Engineer: The surface this antibody Fv covers is a loop and several neighbouring helices and strands on a polymerase nucleotidyl transferase domain-containing protein.

The target sequence is: MSLKLQVNLQTAKLAEFSRRYGVRELSLFGSVLRGDFRPDSDIDVLVDFEPNAQHSLYDLVRMEEELGALFGRKVDLVEKSGLRNPFRRHEILRTRQVIFAA

The starting Fv is: VH: QVQLVQSGAEVKKPGASVKVSCKASGYTLTDYQINWMRQAPGQGLEWMGWIFPFLDLTTYADKFQGRVTFTLDTSISTAYMELSRLRSDDTAVYYCARGGGEKGGPYLYYWGQGTLVTVSS VL: DVVMTQSPLSLPVTLGQPASISCRSSQSLLYSDGKNYLHWYLQKPGQSPQLLIYLASKRASGVPDRFSGSGSGTDFTLKISRVEAEDVGVYYCMQTLLPKRTFGQGTKLEIK

Folding the sequences together gives this model.
């Protein structure tokens, strides 16, 4: 059974991943949702951490690698708290697709 | 080249389900979104949702949430739309469409020919 | 959800005359990449819809240059400089900025 067709399995893996890293919400955004996604495009993922979560730069790299393995494609992880431009932040939040919420 | 061929017309009774197929050729089914639309007689186009098979991701229009399911059979390059608990106002032509031109893009360029589903008692 | 509102809904036009169709969105369709995620389709009688204009102003392959699109943000216009018999059909605008796509109601163009 291909990972691309295992809906229940992927959902459970995202939930387990989110619990381990203290993730409150994961979303897709960018070209994958607008439909200008190419087969060689990276997948943009927005992460919103629990208020008390602690994470290092090494955790972020590991998260990108784990999500990349789950999706079978390179992941570019963006932290919600790191979005400082209010126009870009608003744009991402209104155009995103939530794929996990605690 | 890229082609989307849909299953033939269907006649259903209220309360039944219908499953419309959309066979893709000329590209790898899992690389692109498949969108589903419908058009009731004399009415406008209505977006029902999309599936992006690569990410195992679906989005349904609120109106159809709970009644519609998108699935795939990648072994035969075919996408499916199943609509349950049919009502007479579900009578429409149903379309599948793939995003992008030859190189992708954020628009619906390749359309199936449409499948008429008639719901009557 | 983004609501797309077209006007007029019915557009009778004399052959050879210009035509103009408006599409307004309830939210801006301009993304930070400078692109407006608004597209125009024509559905000729008895056919599947076909793409005319993408990203507000770009003509799809094979579309005659008498078709043009303009606008940005929330207000968009499709223009036909000289209407021909083959232009008869229903015109739809559609947005793809948000994951839940939406169409306008359609504008039926007829030759009077």
């Amino acid at each position: 059974m291909s990972l691309k067709l295992q809906v229940n399995l992927q959902t459970a893996k995202l939930a387990e991943f989110s619990r381990r890293y203290g993730v409150r919400e994961l979303s897709l955004f960018g070209s994958v949702l607008r439909g200008d996604f190419r087969p060689d495009s990276d997948i943009d993922v927005l992460v919103d951490f629990e208020p008390n979560a602690q994470h290092s730069l090494y955790d972020l790299v590991r998260m990108e690698e784990e999500l990349g393995a789950l999706f079978g494609r390179k992941v570019d992880l963006v932290e919600k708290s790191g979005l400082r431009n209010p126009f870009r932040r608003h744009e991402i939040l209104r155009t995103r697709q939530v794929i996990f919420a605690a | 080249q890229v082609q989307l061929v849909q299953s033939g017309a269907e006649v259903k009774k209220p309360g039944a389900s219908v499953k419309v197929s959309c066979k893709a050729s000329g590209y790898t089914l899992t690389d692109y979104q498949i969108n589903w639309m419908r058009q009731a007689p004399g009415q406008g186009l209505e977006w029902m949702g999309w599936i992006f098979p690569f990410l195992d991701l679906t989005t349904y229009a609120d109106k159809f949430q709970g009644r519609v399911t998108f699935t795939l059979d990648t072994s035969i390059s075919t996408a499916y739309m199943e609509l349950s608990r049919l009502r007479s106002d579900d009578t429409a032509v149903y379309y599948c469409a793939r995003g992008g031109g030859e190189k992708g893009g954020p628009y619906l360029y390749y359309w199936g020919q449409g499948t008429l589903v008639t719901v009557s008692s | 959800d983004v609501v797309m509102t077209q006007s007029p809904l019915s557009l009778p036009v004399t052959l050879g005359q210009p035509a103009s169709i408006s599409c307004r969105s309830s939210q801006s369709l301009l993304y930070s990449d400078g692109k407006n995620y608004l597209h125009w389709y024509l559905q000729k009688p008895g056919q599947s819809p076909q793409l005319l204009i993408y990203l507000a102003s770009k003509r799809a392959s094979g579309v005659p240059d008498r078709f043009s699109g303009s606008g940005s943000g929330t207000d968009f216009t499709l223009k036909i400089s000289r209407v021909e018999a083959e232009d008869v059909g229903v015109y739809y605008c559609m947005q793809t900025l948000l994951p839940k796509r939406t169409f306008g109601q359609g504008t039926k163009l007829e030759i009077k």

How do they meet?

Analyst: Heavy CDR-H2 lies against a largely hydrophobic patch that includes target V32, L33, F37, I43 and F71. Light CDR-L1 faces charged target residues R34, D36 and E91, while CDR-L3 reaches target L33 and T95. Numbering is sequential along each chain, and antibody residues are marked heavy or light. All structures here are predicted, and the outcomes are computed from them rather than measured. Each variant is compared with the reference, the best design so far.

Engineer: Heavy P106 rests against target D36, and light S32 hydrogen-bonds to target E91. What do heavy P106S and light S32G do together?

Analyst: The variant scores about level with the reference, so neither is kept. The serine lies against target R34 instead, and the glycine retains a backbone hydrogen bond to target E91. Both original side chains appear dispensable.

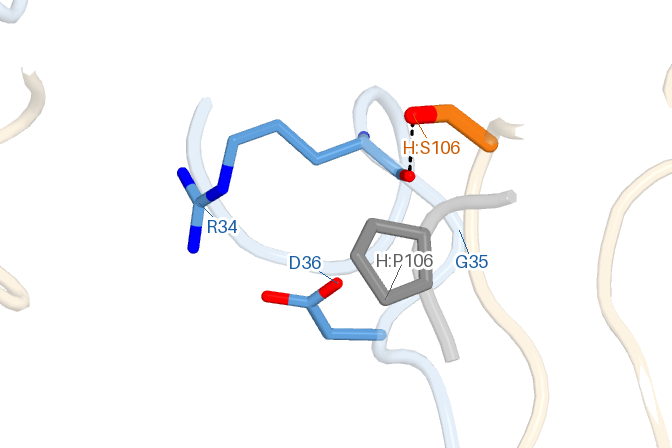
Heavy P106S is shown with the old side chain in gray, the new one in orange, and target R34, G35 and D36 in blue. Here and below, any dashes link polar atoms that lie close in one sampled model; the discussion ignores those that don't recur across predictions.

Engineer: Light Y31 hydrogen-bonds to target R34 and touches target E91. What about light Y31D?

Analyst: The predicted effect is neutral, and the reference stays. Aspartate forms a salt bridge with target R34 but sits near the like charge of target E91, so attraction and repulsion may cancel.

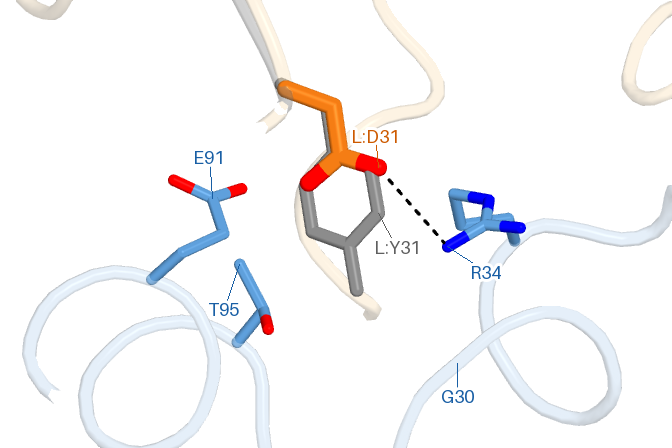
Light Y31D is shown with target R34, E91 and T95.

Engineer: Heavy F52 sits against target V32 and F37. How does heavy F52Y fare?

Analyst: It scores much the same and is not retained. Tyrosine touches the same residues, and its hydroxyl seems to add little.

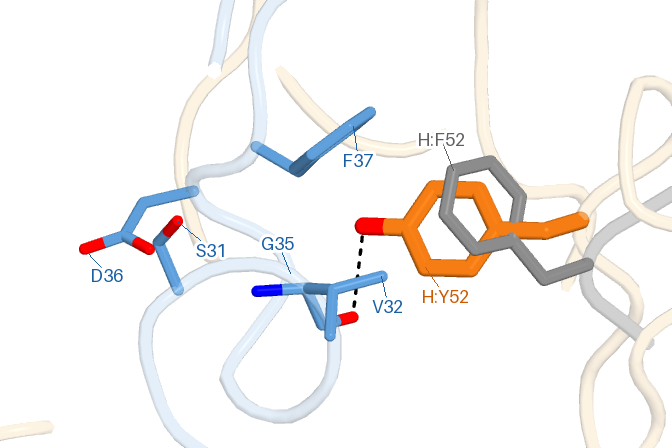
Heavy F52Y appears beside target V32, G35 and F37.

Engineer: Suppose heavy L57K is paired with heavy P106S, replacing residues that contact target Q97 and D36, respectively?

Analyst: That gives a large predicted loss, and the pair is dropped. The modelled binding arrangement is too uncertain to interpret. Since heavy P106S is tolerated in another pairing, suspicion falls on the lysine, but this variant does not isolate it.

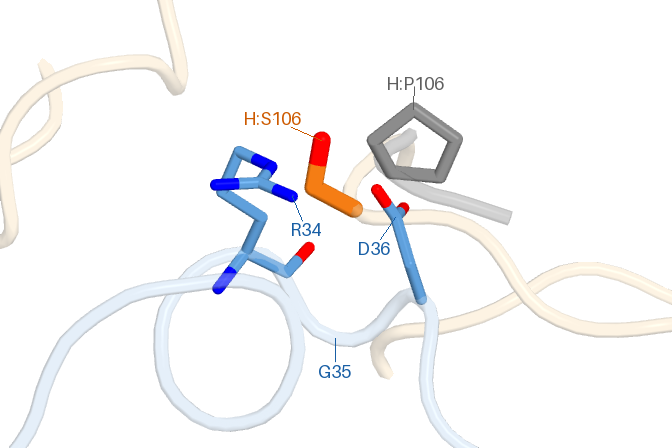
Heavy P106S is drawn with target R34, G35 and D36.

Engineer: Heavy Y32 has no consistent target contact, while light R101 hydrogen-bonds to the backbone of target L33. What follows from heavy Y32M with light R101K?

Analyst: The prediction hardly moves, so neither carries forward. Methionine reaches target P39, and lysine preserves the backbone bond, suggesting that another long, positively charged donor can stand in for arginine.

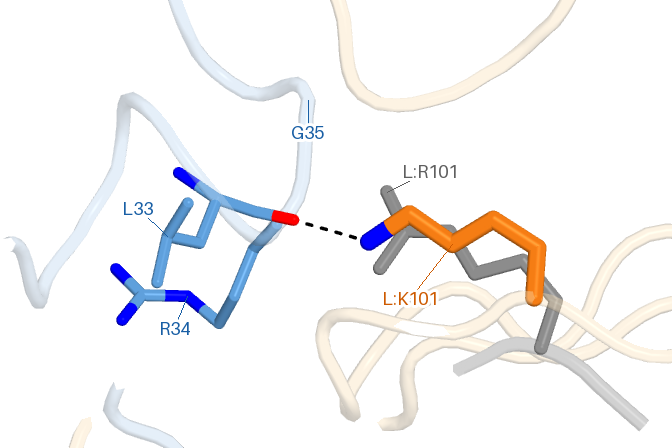
Light R101K is shown beside target L33, R34 and G35.

Engineer: Light L97 leans on target T95. What happens with light L97Y?

Analyst: Predicted affinity is essentially unchanged, and leucine stays. Tyrosine keeps that contact and adds a hydrogen bond to target R94, which may only repay the cost of taking those polar groups away from water.

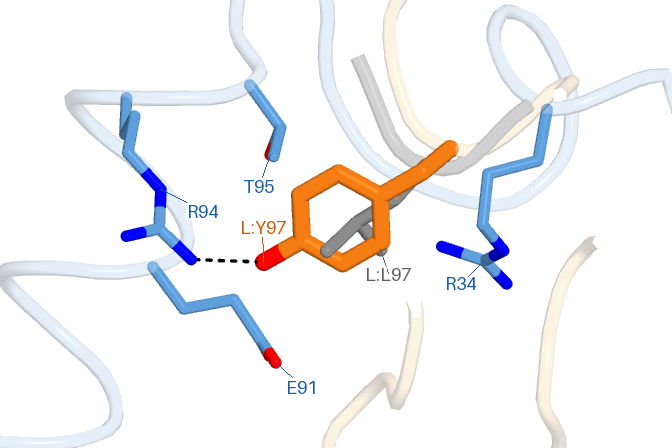
Light L97Y appears with target R94 and T95.

Engineer: And light S32G alone, where serine bonds to target E91 through both backbone and side chain?

Analyst: It roughly ties with the reference and is set aside. Glycine only grazes target E91 here, so those hydrogen bonds seem to contribute little overall.

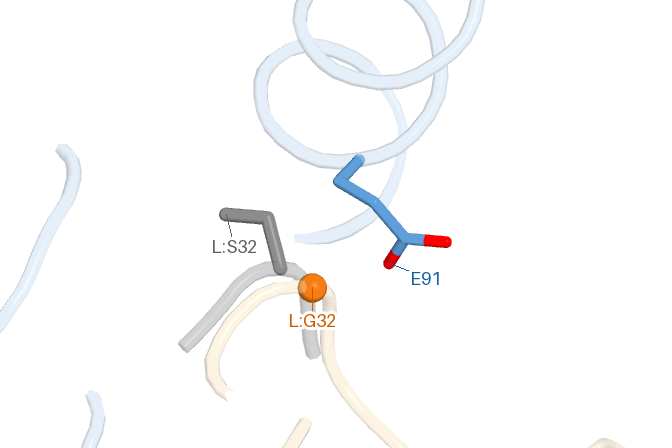
Light S32G is drawn next to target E91.

Engineer: Heavy D56 makes only glancing contact with target V7. What does heavy D56V do?

Analyst: It is expected to enhance affinity and becomes the reference. Valine settles against target Q6 and V7, while heavy F54 gains contact with target F37 and I43, and heavy Y32 with target P39. A small nonpolar side chain probably suits this helix face better than a carboxylate, which is costly to bury.

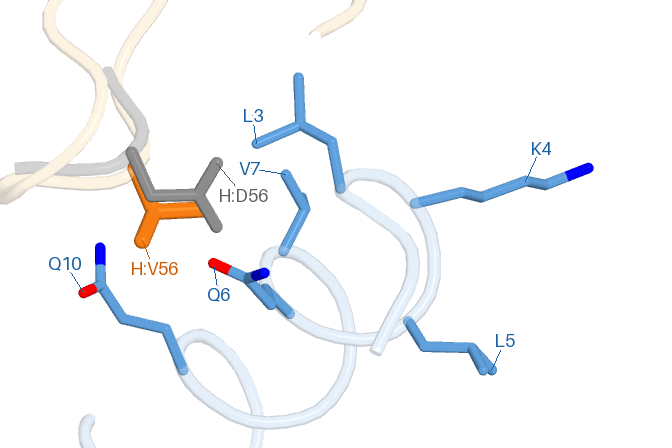
Heavy D56V is shown with target L3, Q6, V7 and Q10.

Engineer: Next door, heavy L55 contacts target I43 and F71, and its backbone bonds to target Q10. How does heavy L55N compare?

Analyst: It scores below the reference, so leucine remains. Asparagine keeps the backbone bond and the contact with target F71 but loses target I43. Heavy V56 also loses target Q6, and heavy L57 loses target Q97. A polar amide likely fits this hydrophobic patch poorly.

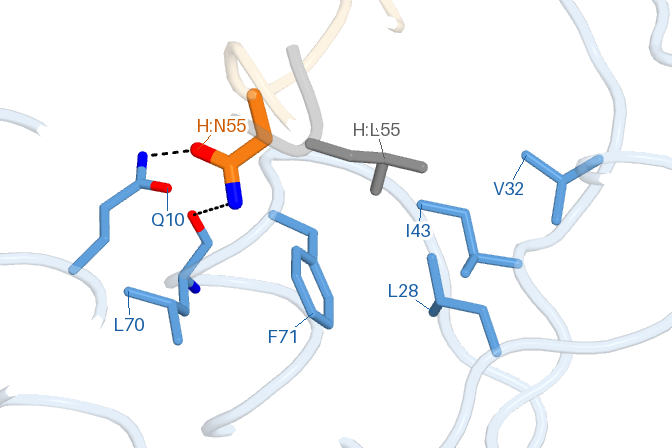
Heavy L55N appears among target Q10, I43 and F71.

Engineer: Heavy L57 lies against target Q97. What is the effect of heavy L57A?

Analyst: The predicted effect is negative, and the substitution is discarded. Alanine makes no lasting contact with the target, presumably because a methyl group cannot span the space leucine fills.

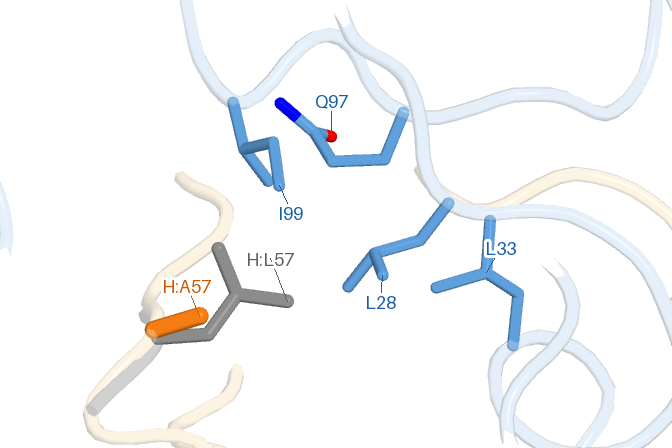
Heavy L57A is drawn with target L28, L33, Q97 and I99.

Engineer: What about heavy F52I, replacing the ring that touches target V32 and F37?

Analyst: This brings a predicted gain and joins heavy D56V in the reference. Isoleucine retains contact with target F37 but not V32. Light L98 picks up target R94, while heavy Q33 loses a hydrogen bond to the backbone of target V32. The contacts do not clearly explain the gain, though a smaller, branched side chain may fit more easily.

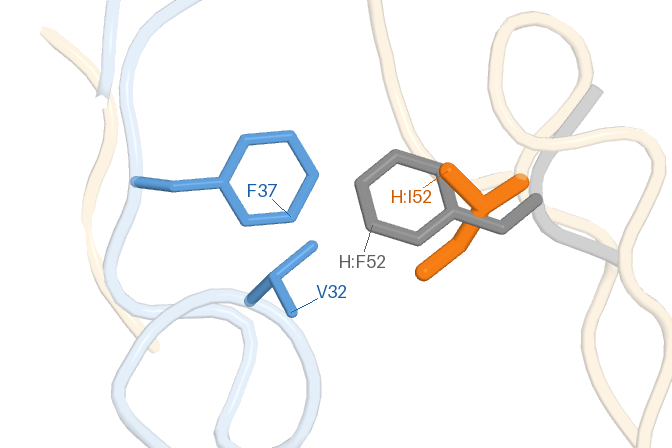
Heavy F52I is shown beside target V32 and F37.

Engineer: Light R101 now touches target R34 as well as bonding to the backbone of target L33. How does light R101L do?

Analyst: It is expected to reduce affinity, so arginine stays. Leucine has no stable target contact, and hydrogen bonds from heavy T58 to target Q97 and from light Q27 to target R94 disappear. Given the tolerance for lysine, this position probably needs a long donor that reaches the target backbone.

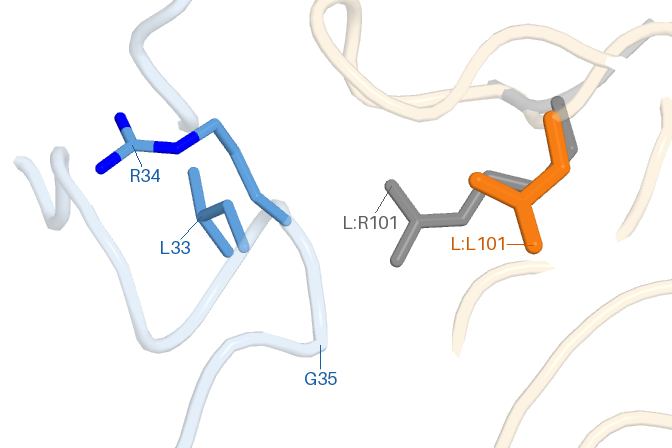
Light R101L appears with target L33, R34 and G35.

Engineer: What if heavy L57R replaces the leucine resting on target Q97?

Analyst: The result is a predicted loss, and the reference holds. Arginine hydrogen-bonds to target Q10 and reaches target L28 and I99, but heavy V56 loses its contact with target Q10, and other packing slips too. Placing a charge among nonpolar residues may cost more than the new contacts return, which would also fit the lysine variant.

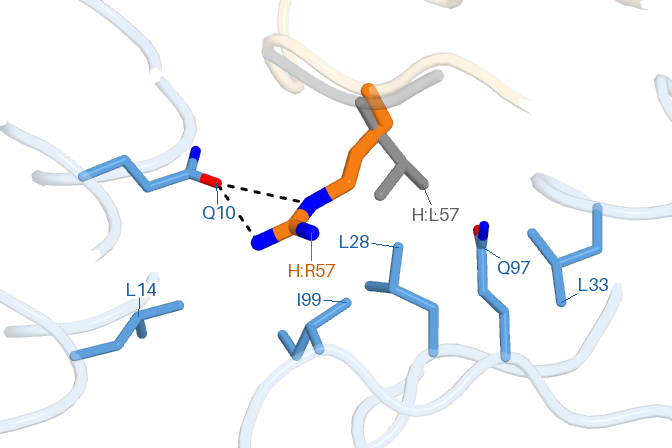
Heavy L57R is drawn among target Q10, L28, Q97 and I99.

Engineer: Heavy G104 just brushes target F37. What comes of heavy G104V?

Analyst: There is no appreciable predicted change, and glycine is kept. Valine lies along target D36, F37 and R38, but losses elsewhere, including the salt bridge from light D33 to target R34, may offset that packing.

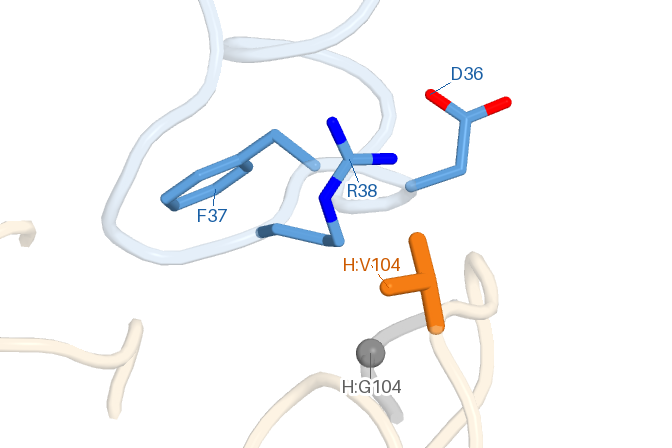
Heavy G104V is shown with target D36, F37 and R38.

Engineer: Light S32 bonds to target E91, and light K35 forms a salt bridge with target D36. What about light S32G plus light K35D?

Analyst: The pair scores on a par with the reference and is not adopted. Neither new residue holds a target contact. Light D33 also ceases to sit near the like charge of target D36, which might compensate for the missing bridge.

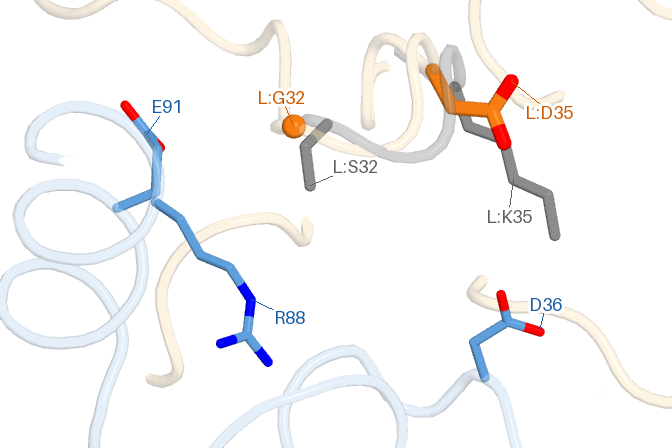
Light S32G and light K35D appear with target D36, R88 and E91.

Engineer: Heavy Q33 skims target G35 and F37, while light Y31 bonds to target R34 and touches target E91. How does heavy Q33M with light Y31D fare?

Analyst: The predicted effect is positive, and both enter the reference. Methionine fits against target G35 and F37, and aspartate makes a salt bridge with target R34, still near target E91. Light Y31D alone is neutral in the starting design, which points toward the methionine's nonpolar packing, but the background differs and the two may act together.

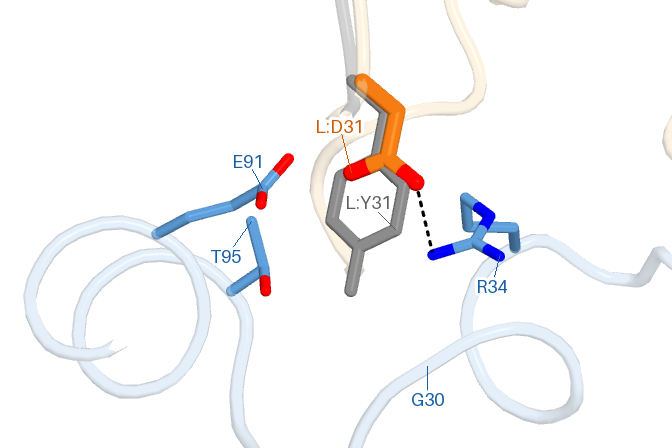
Light Y31D is drawn beside target R34, E91 and T95.

Engineer: Heavy M33 now contacts target G35 and F37, and heavy I52 contacts target V32. What happens with heavy M33E and heavy I52F?

Analyst: The variant scores far below the reference and is rejected. Glutamate scarcely reaches target G35, while phenylalanine touches target V32 and F37. A charge replacing nonpolar packing is a plausible cause, as is the return of the bulkier ring, and their shares cannot be separated.

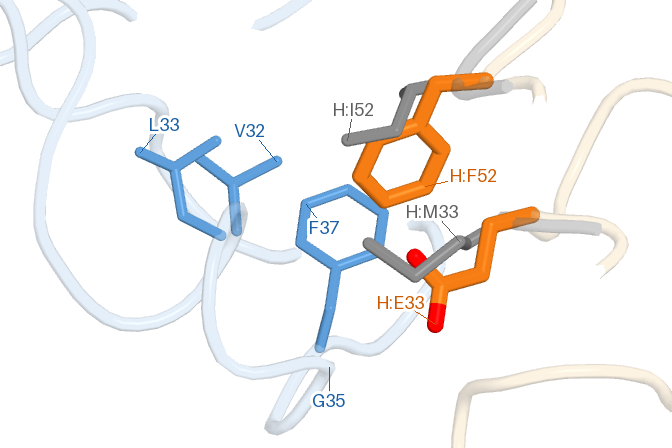
Heavy M33E and heavy I52F are shown with target V32, L33, G35 and F37.

Engineer: Which design is best overall?

Analyst: The one carrying heavy Q33M, heavy F52I, heavy D56V and light Y31D. It scores far above the start, and its interface is predicted with confidence.

Its sequence is: VH: QVQLVQSGAEVKKPGASVKVSCKASGYTLTDYMINWMRQAPGQGLEWMGWIIPFLVLTTYADKFQGRVTFTLDTSISTAYMELSRLRSDDTAVYYCARGGGEKGGPYLYYWGQGTLVTVSS VL: DVVMTQSPLSLPVTLGQPASISCRSSQSLLDSDGKNYLHWYLQKPGQSPQLLIYLASKRASGVPDRFSGSGSGTDFTLKISRVEAEDVGVYYCMQTLLPKRTFGQGTKLEIK

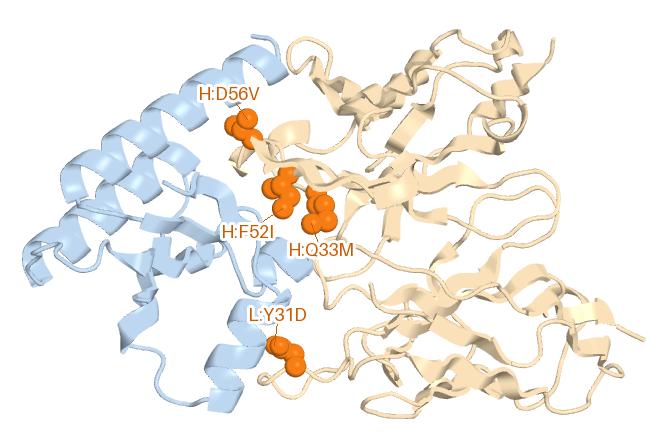
The whole final complex shows the target in pale blue and the binder in pale orange, with side chains that differ from the start as orange spheres.

Engineer: What does this target want from a binder?

Analyst: The predictions favor well-fitted nonpolar side chains in heavy CDR-H2: heavy I52 against target V32, heavy L55 against target F71, heavy V56 along target Q6, V7 and Q10, and heavy L57 against target Q97. Heavy M33 extends that surface over target G35 and F37, although its support comes only from paired substitutions.

On the light chain, they favor a long hydrogen-bond donor at position 101 for the backbone of target L33, either arginine or, apparently, lysine. Light position 31 can meet target R34 with tyrosine or aspartate, and light positions 32, 35 and 97 tolerate the replacements tried.

They disfavor aspartate at heavy 56, a polar amide at heavy 55, a very short or positively charged side chain at heavy 57, and leucine at light 101. Phenylalanine at heavy 52 scores below isoleucine, and far below when glutamate also replaces methionine at heavy 33. Extra contacts alone, as with light L97Y or heavy G104V, need not bring a predicted gain.